# Side-chain swaps in a nanobody against a Comamonadaceae Hpt domain protein

Target, an Hpt domain protein from Comamonadaceae (possibly one domain of a longer chain): MSQTPQPIYLSIERAMEFIGDANGVLSLLKTLQQTLSDDLPRLQELLDKGEVYAANRILHQLKGFTPVFCVDSLVELVVQVEGMSKHAEASELRTAYAQLSPQLEALRQEVLDHLSRHSAA

Starting binder, a nanobody (VHH) of 121 residues: DVQLVESGGGLVQAGGSLRLSCAASGFTIEDNYMYWGRQAPGKGREWVSFILANTDLVAYASSVKGRFTISRDNAKNTLYLQMNNLKPEDTALYYCAKTKFRGGIYYVDSWGQGTQVTVSS

The two are predicted to dock like this:
């Protein structure tokens, strides 16, 4: 079983290569933490209500930020589900999102854990 | 045919302000990861600020945070950098660039020739 709490989905290395500034990475992670905390519950609620267009808007934002911060497997799945959300019926989108949701929740926790260790201001 | 054309640079006294523009053609700036960089004489390139594709998420280098603001006008396909409280250390060639996500890797795809900002003390 796990012993070293290493992130599975979050990649600070990738963010550092893109941004090039540790304080910039932390600043964006604080924004990302708030965005995930607000948007993931809302995304689930929208899908439960069949609000596909509104769900697509949130998925679109996820598609925009995950390449900066996340490992390839999560990025690829976000791109797939976002692409589906442009055309799929609500039930199909909910099924596809069910594969993505646990990974986004894990990402949210990994961001929180990282910030708790490095957000000394 | 992709083009990025920077403008708005010039000579300004310390404490002053400038607004840089980056007019884009051949692609849609909202769908791309856009950033401002700078290069001072005899120094390497430095990331200044970026704005993530399809989001309102932005980040800043620590040396400019609180003084510089990145934005875009999607209707004009133009990226902006508002620079306030300029310091002699901000003297540099400023350029905008777009990045591309491919195979889980970010890289600079295109950049402009730049606009010179010179801050006198």
């Amino acid at each position: 079983m796990s012993q070293t709490p290493q992130p599975i989905y979050l990649s600070i290395e990738r963010a550092m290569e893109f941004i090039g500034d540790a304080n910039g990475v932390l600043s964006l992670l604080k924004t990302l933490q708030q965005t995930l905390s607000d948007d993931l519950p809302r995304l689930q609620e929208l899908l439960d209500k069949g609000e596909v267009y509104a769900a697509n808007r949130i998925l679109h934002q996820l598609k925009g930020f995950t390449p900066v911060f996340c490992v390839d497997s999560l990025v690829e799945l976000v791109v797939q589900v976002e692409g589906m959300s442009k055309h799929a019926e609500a039930s199909e989108l909910r099924t596809a999102y069910a594969q993505l949701s646990p990974q986004l929740e894990a990402l949210r926790q990994e961001v929180l854990d990282h910030l708790s260790r490095h957000s000394a201001a | 045919d992709v083009q990025l054309v920077e403008s708005g640079g010039g000579l300004v006294q310390a404490g002053g302000s400038l607004r840089l523009s980056c007019a884009a053609s051949g692609f849609t700036i909202e769908d791309n990861y856009m950033y401002w960089g700078r290069q001072a004489p005899g120094k390497g390139r430095e990331w200044v600020s970026f704005i993530l594709a399809n989001t309102d998420l932005v980040a800043y280098a620590s040396s400019v945070k609180g003084r510089f603001t990145i934005s875009r006008d999607n209707a004009k396909n133009t990226l902006y950098l508002q620079m306030n409280n300029l310091k002699p250390e901000d003297t540099a060639l400023y350029y905008c660039a777009k990045t591309k996500f491919r195979g889980g890797i970010y890289y600079v795809d295109s950049w402009g020739q730049g606009t010179q900002v010179t801050v006198s003390s």

The site is mostly helical and draws on target residues from R14 to D21, S27 to T35 and H60 to D72. Residues are numbered sequentially along each chain, not by an antibody scheme. All structures and effects on binding are computed by a structure prediction model, and none is measured. Each variant is built from and compared with the best design so far, called the template.

## Aromatic side chains and other CDR positions

The first variant, Y33R+Y106H, replaces binder tyrosines in CDR1 and CDR3. Their contacts are unknown, because the starting design cannot be placed reliably on the target. The pair is predicted to diminish binding. Its placement is also uncertain, so no contacts explain the result.

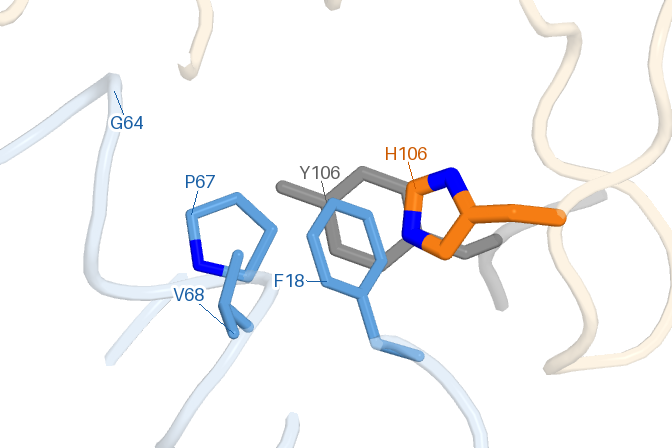
The Y106H swap is shown with target F18, G64, P67 and V68, with the old side chain gray, the new one orange and target residues blue. Here and below, any dashes link polar atoms that lie close in one sampled model; some don't hold up in repeat predictions, and the text doesn't count them.

Y33R+F50Y+N54S combines the same CDR1 arginine with an added hydroxyl and a shortened polar side chain in CDR2. Computed binding goes down, and the pose stays unresolved. Y33R is common to both variants and may be a liability, but it is never tested alone.

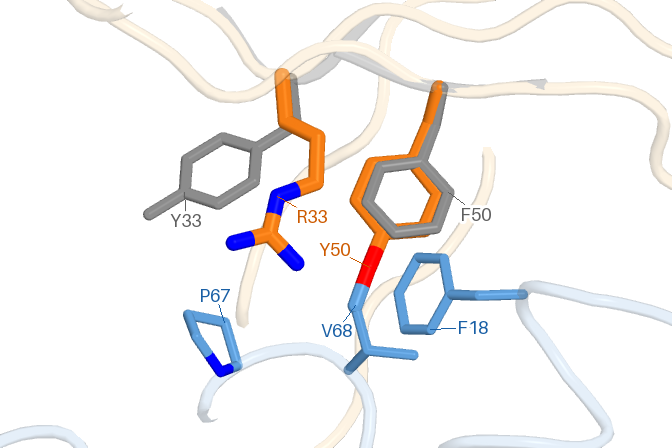
Y33R and F50Y are shown with target F18, P67 and V68, with the old binder laid onto the new pose.

F50W+G103N enlarges the ring at binder position 50 and gives a CDR3 glycine a polar side chain. Predicted binding is about the same, still without a dependable pose, and the starting design remains the template.

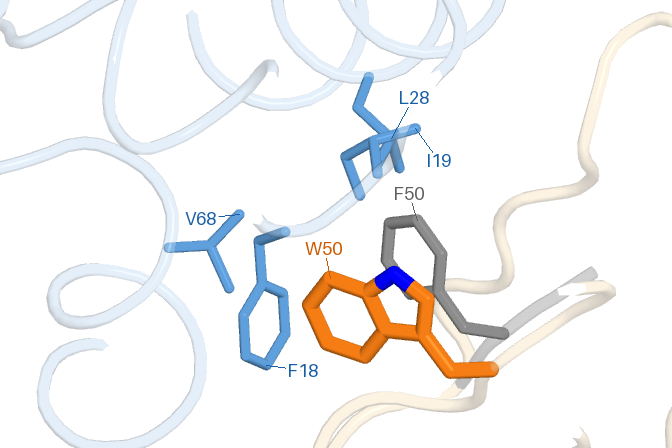
F50W is shown with target F18, I19, L28 and V68.

F50V+I105K instead shrinks position 50 and puts a positive charge in CDR3. This pair is predicted to boost binding and becomes the template. The binder now takes a defined position, with V50 against target F18 and K105 just grazing target E17. A small side chain may leave room for the target's ring, and lysine may suit the nearby acid, but the two contributions cannot be separated.

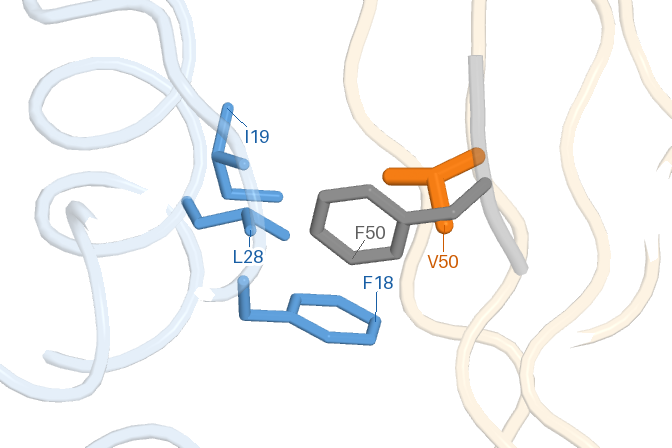
F50V is shown with target F18, I19 and L28.

## CDR2 and the flanking loops

L52W places a bulky indole where the binder's CDR2 leucine rests on target L28, F65 and V68. Computed binding goes down. The complex can no longer be modelled with confidence, which suggests that tryptophan fits this hydrophobic patch poorly.

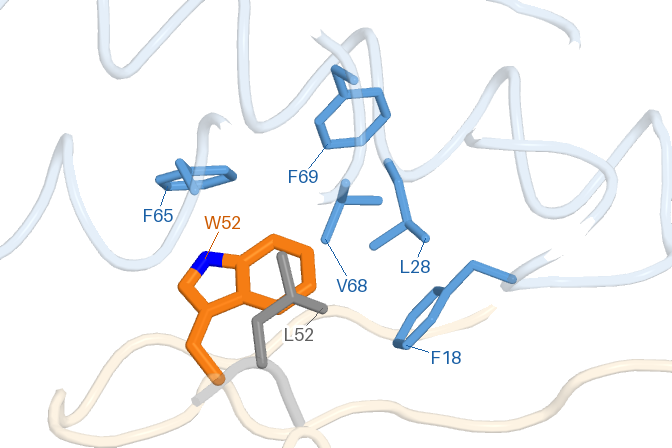
L52W is shown with target F18, L28, F65, V68 and F69.

Y35F removes the hydroxyl from a CDR1 tyrosine that has no consistent contact with the target. Computed binding holds level, and Y35 is retained. Phenylalanine makes no lasting contact either, so the hydroxyl seems to matter little in this template.

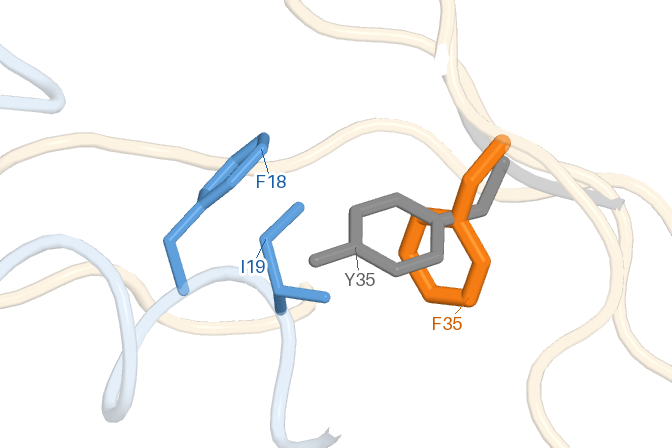
Y35F is shown with target F18 and I19.

L52Y tries a phenol ring in place of the leucine that meets target L28, F65 and V68. The swap is predicted to diminish binding. As with tryptophan, the pose becomes uncertain, perhaps because a flat, rigid ring cannot occupy the space that suits a branched aliphatic chain.

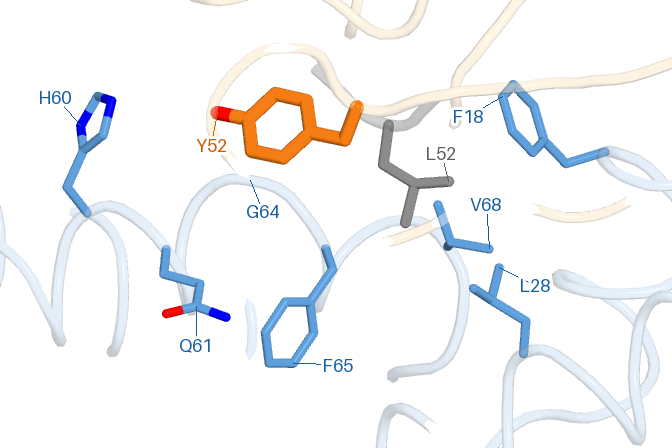
L52Y is shown with target F18, L28, H60, Q61, G64, F65 and V68.

K105R keeps the positive charge of the CDR3 lysine that brushes target E17. Predicted binding is essentially unchanged, so the lysine stays. The arginine lies near target R14, another positive residue, while binder T99 gains contact with target F18. Repulsion and added packing may offset each other.

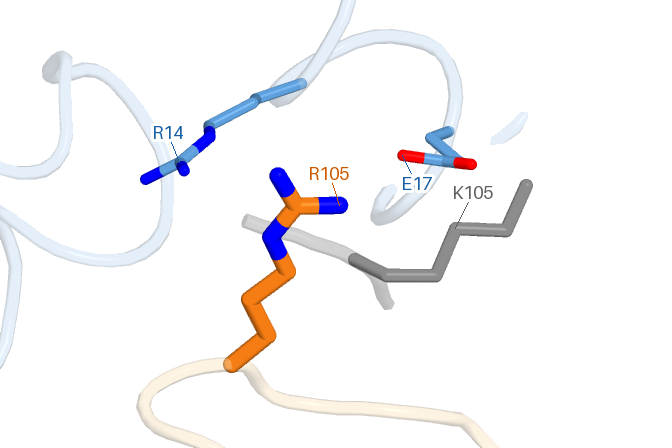
K105R is shown with target R14 and E17, with the old binder laid onto the new pose.

L57M substitutes a longer, more flexible side chain for a CDR2 leucine that leans on target F65. Computed binding goes up, and the swap is carried forward. M57 keeps that contact and also reaches target T31 and L32, while binder Y106 gains a hydrogen bond to the backbone of target P67. The likely benefit is broader packing across neighbouring target helices.

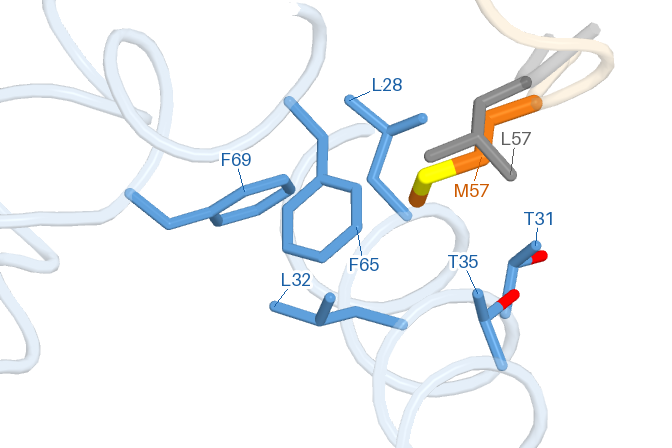
L57M is shown with target L28, T31, L32, T35, F65 and F69.

In this template, binder L52 sits against target F18, F65 and V68, and L52T makes it smaller and more polar. Computed binding falls sharply. No reliable pose remains, plausibly because threonine is too short to fill the patch and brings a hydroxyl among nonpolar groups.

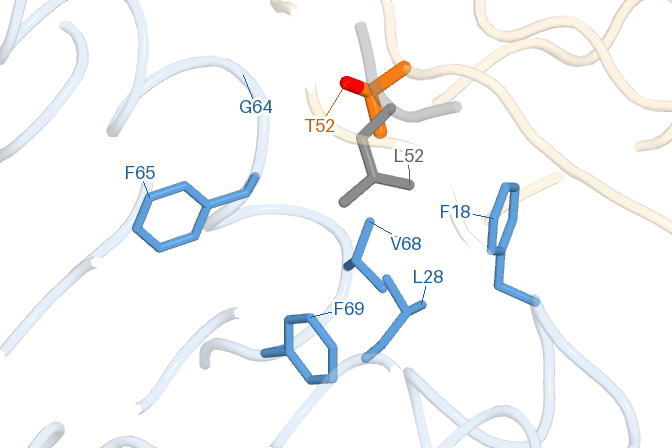
L52T is shown with target F18, L28, G64, F65, V68 and F69.

## The charged rim and the hydrophobic patch

G104K adds a long cationic side chain to a CDR3 glycine that only skims target R14 and D72. There is no clear change in predicted binding, and the glycine is kept. K104 makes glancing contact with target E13, R14, E17 and D72. Binder Y106 gains packing on target E17, but binder K105 loses the salt bridge it makes to that residue in the current template. The swap appears to trade one interaction for another.

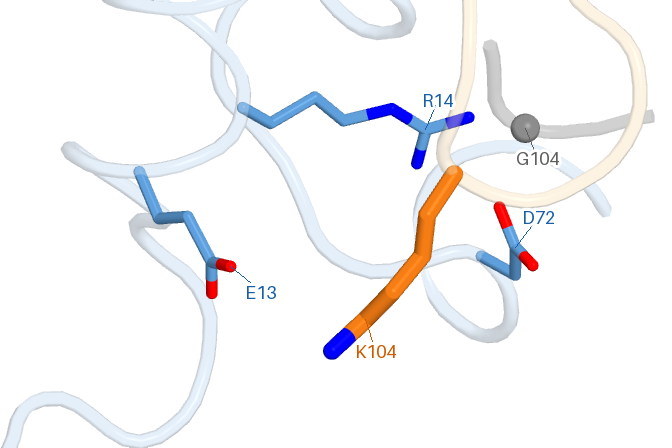
G104K is shown with target E13, R14 and D72.

L52M offers an unbranched hydrophobic residue of similar size to the leucine that touches target F18, F65 and V68. It is predicted to diminish binding. M52 holds target F18 and V68 but loses F65, and the salt bridge from binder K105 to target E17 disappears. Taken together, the swaps at position 52 suggest that leucine's shape matters as well as its hydrophobicity.

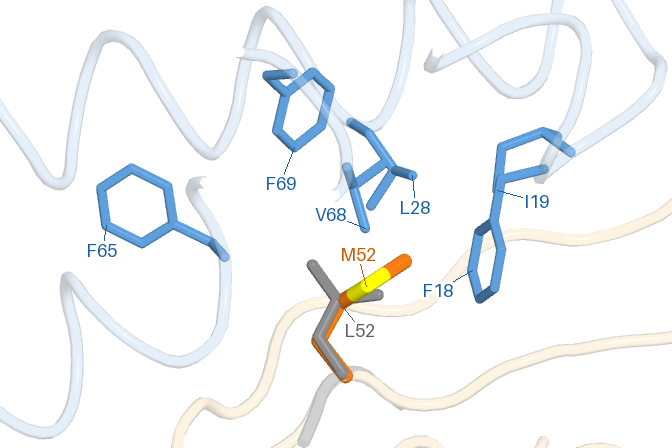
L52M is shown with target F18, I19, L28, F65, V68 and F69.

M57I+F101I+Y106P alters CDR2 and CDR3 together. In the template, binder M57 contacts target T31, L32 and F65, and binder F101 contacts target P67. Binder Y106 lies against target F18, P67 and V68 and hydrogen-bonds to the backbone of the latter two. Computed binding goes up, and all three swaps enter the template.

I57 keeps target T31 and F65, while I101 spans target F18, P67 and V68, the surface that Y106 covered before. P106 gives up the tyrosine's hydrogen bonds and settles against target E17 and F18. Binder Y35 now hydrogen-bonds to the backbone of target F18. Repacking around that phenylalanine, perhaps helped by proline stiffening the loop, could explain the gain, although no single swap can be credited.

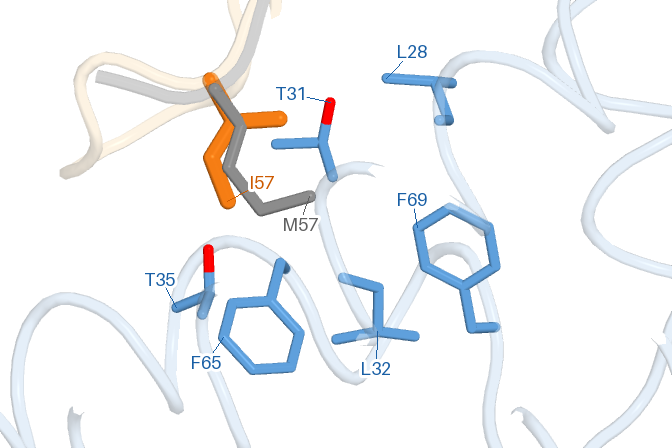
M57I is shown with target L28, T31, L32, T35, F65 and F69.

## Along CDR3

I101F restores phenylalanine where the binder's isoleucine meets target F18, P67 and V68. Predicted binding stays about the same, and I101 is retained. The ring covers the same residues, so either hydrophobic side chain seems to serve. This points to M57I, Y106P or both as the source of the preceding gain.

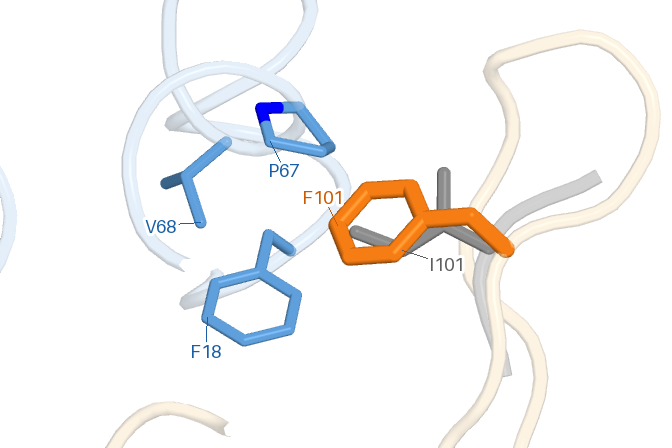
I101F is shown with target F18, P67 and V68.

G104S puts a small polar side chain on the glycine, which now lightly contacts target R14, E17 and D72. Computed binding goes down. S104 forms a hydrogen bond with target D72 and touches target V75, but binder L52 loses target F18 and binder I101 loses target V68. Since lysine is tolerated here, bulk alone is an unlikely cause. The new rim contacts may instead draw the binder away from its best hydrophobic fit.

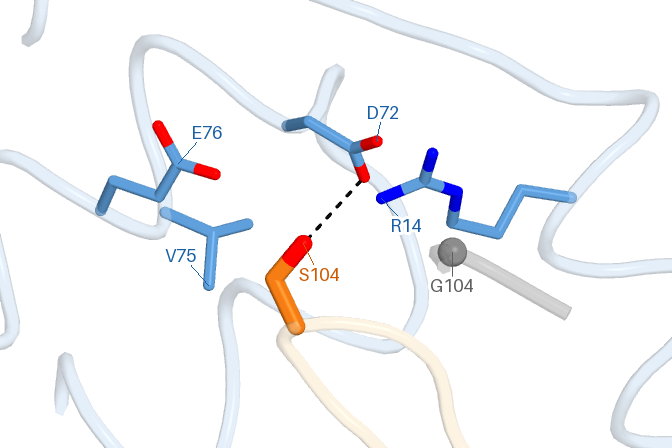
G104S is shown with target R14, D72, V75 and E76, with the old binder laid onto the new pose.

T99V exchanges a hydroxyl for a methyl group on a binder residue that scarcely reaches target F18. The swap is predicted to boost binding and is adopted. V99 itself has no persistent target contact, while packing on target G64 passes from binder T55 to binder N54. These contacts do not readily explain the gain, which may arise indirectly from packing within the nanobody.

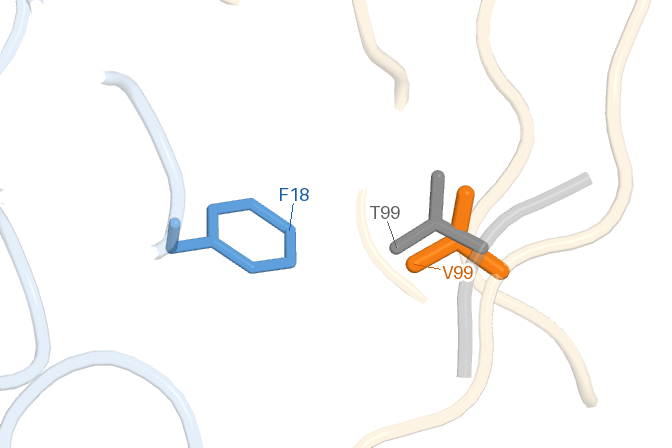
T99V is shown with target F18.

## The assembled interface

The best design overall is F50V+L57I+T99V+F101I+I105K+Y106P relative to the start. Its computed binding is far better than that of the starting design, and its interface is modelled with confidence.

Final sequence: DVQLVESGGGLVQAGGSLRLSCAASGFTIEDNYMYWGRQAPGKGREWVSVILANTDIVAYASSVKGRFTISRDNAKNTLYLQMNNLKPEDTALYYCAKVKIRGGKPYVDSWGQGTQVTVSS

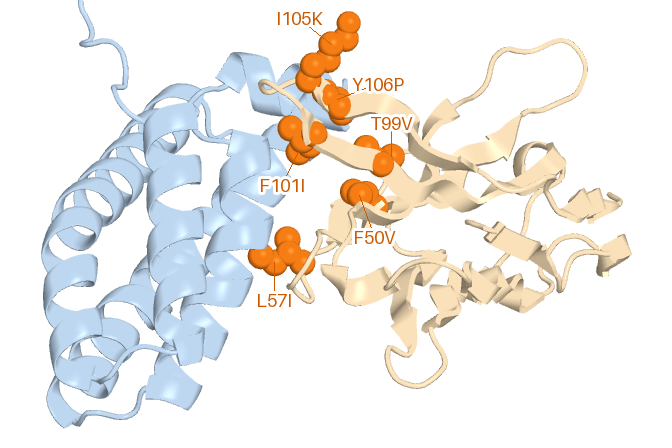
The whole final complex is shown with the target pale blue, the binder pale orange and the side chains that differ from the start as orange spheres.

The predictions favor a binder that surrounds target F18 and covers the adjoining F65, P67 and V68 with compact hydrophobic side chains. Binder L52 is the most demanding position tested, since aromatic, smaller polar and unbranched replacements all lower computed binding. Around it, the favored combination has a small valine at 50, isoleucine at 57 reaching target T31 and F65, either isoleucine or phenylalanine at 101, and proline at 106. Valine is preferred to threonine at binder position 99, despite making no steady contact.

Hydrogen bonds frame this core. Binder Y33, Y35 and framework W47 bond to the backbone of target G64, F18 and I19, respectively, and binder N54 bonds to target H60. Binder T55 and A59 add packing on target Q61 and L28. The modelled structure argues for keeping these residues, although no variant establishes that any one is required.

At the charged rim, lysine and arginine do about equally well at binder position 105, and a further positive charge at 104 brings no predicted benefit. The changes to avoid are those that alter the fit at position 52 or, like serine at 104, gain a peripheral hydrogen bond while giving up central hydrophobic packing.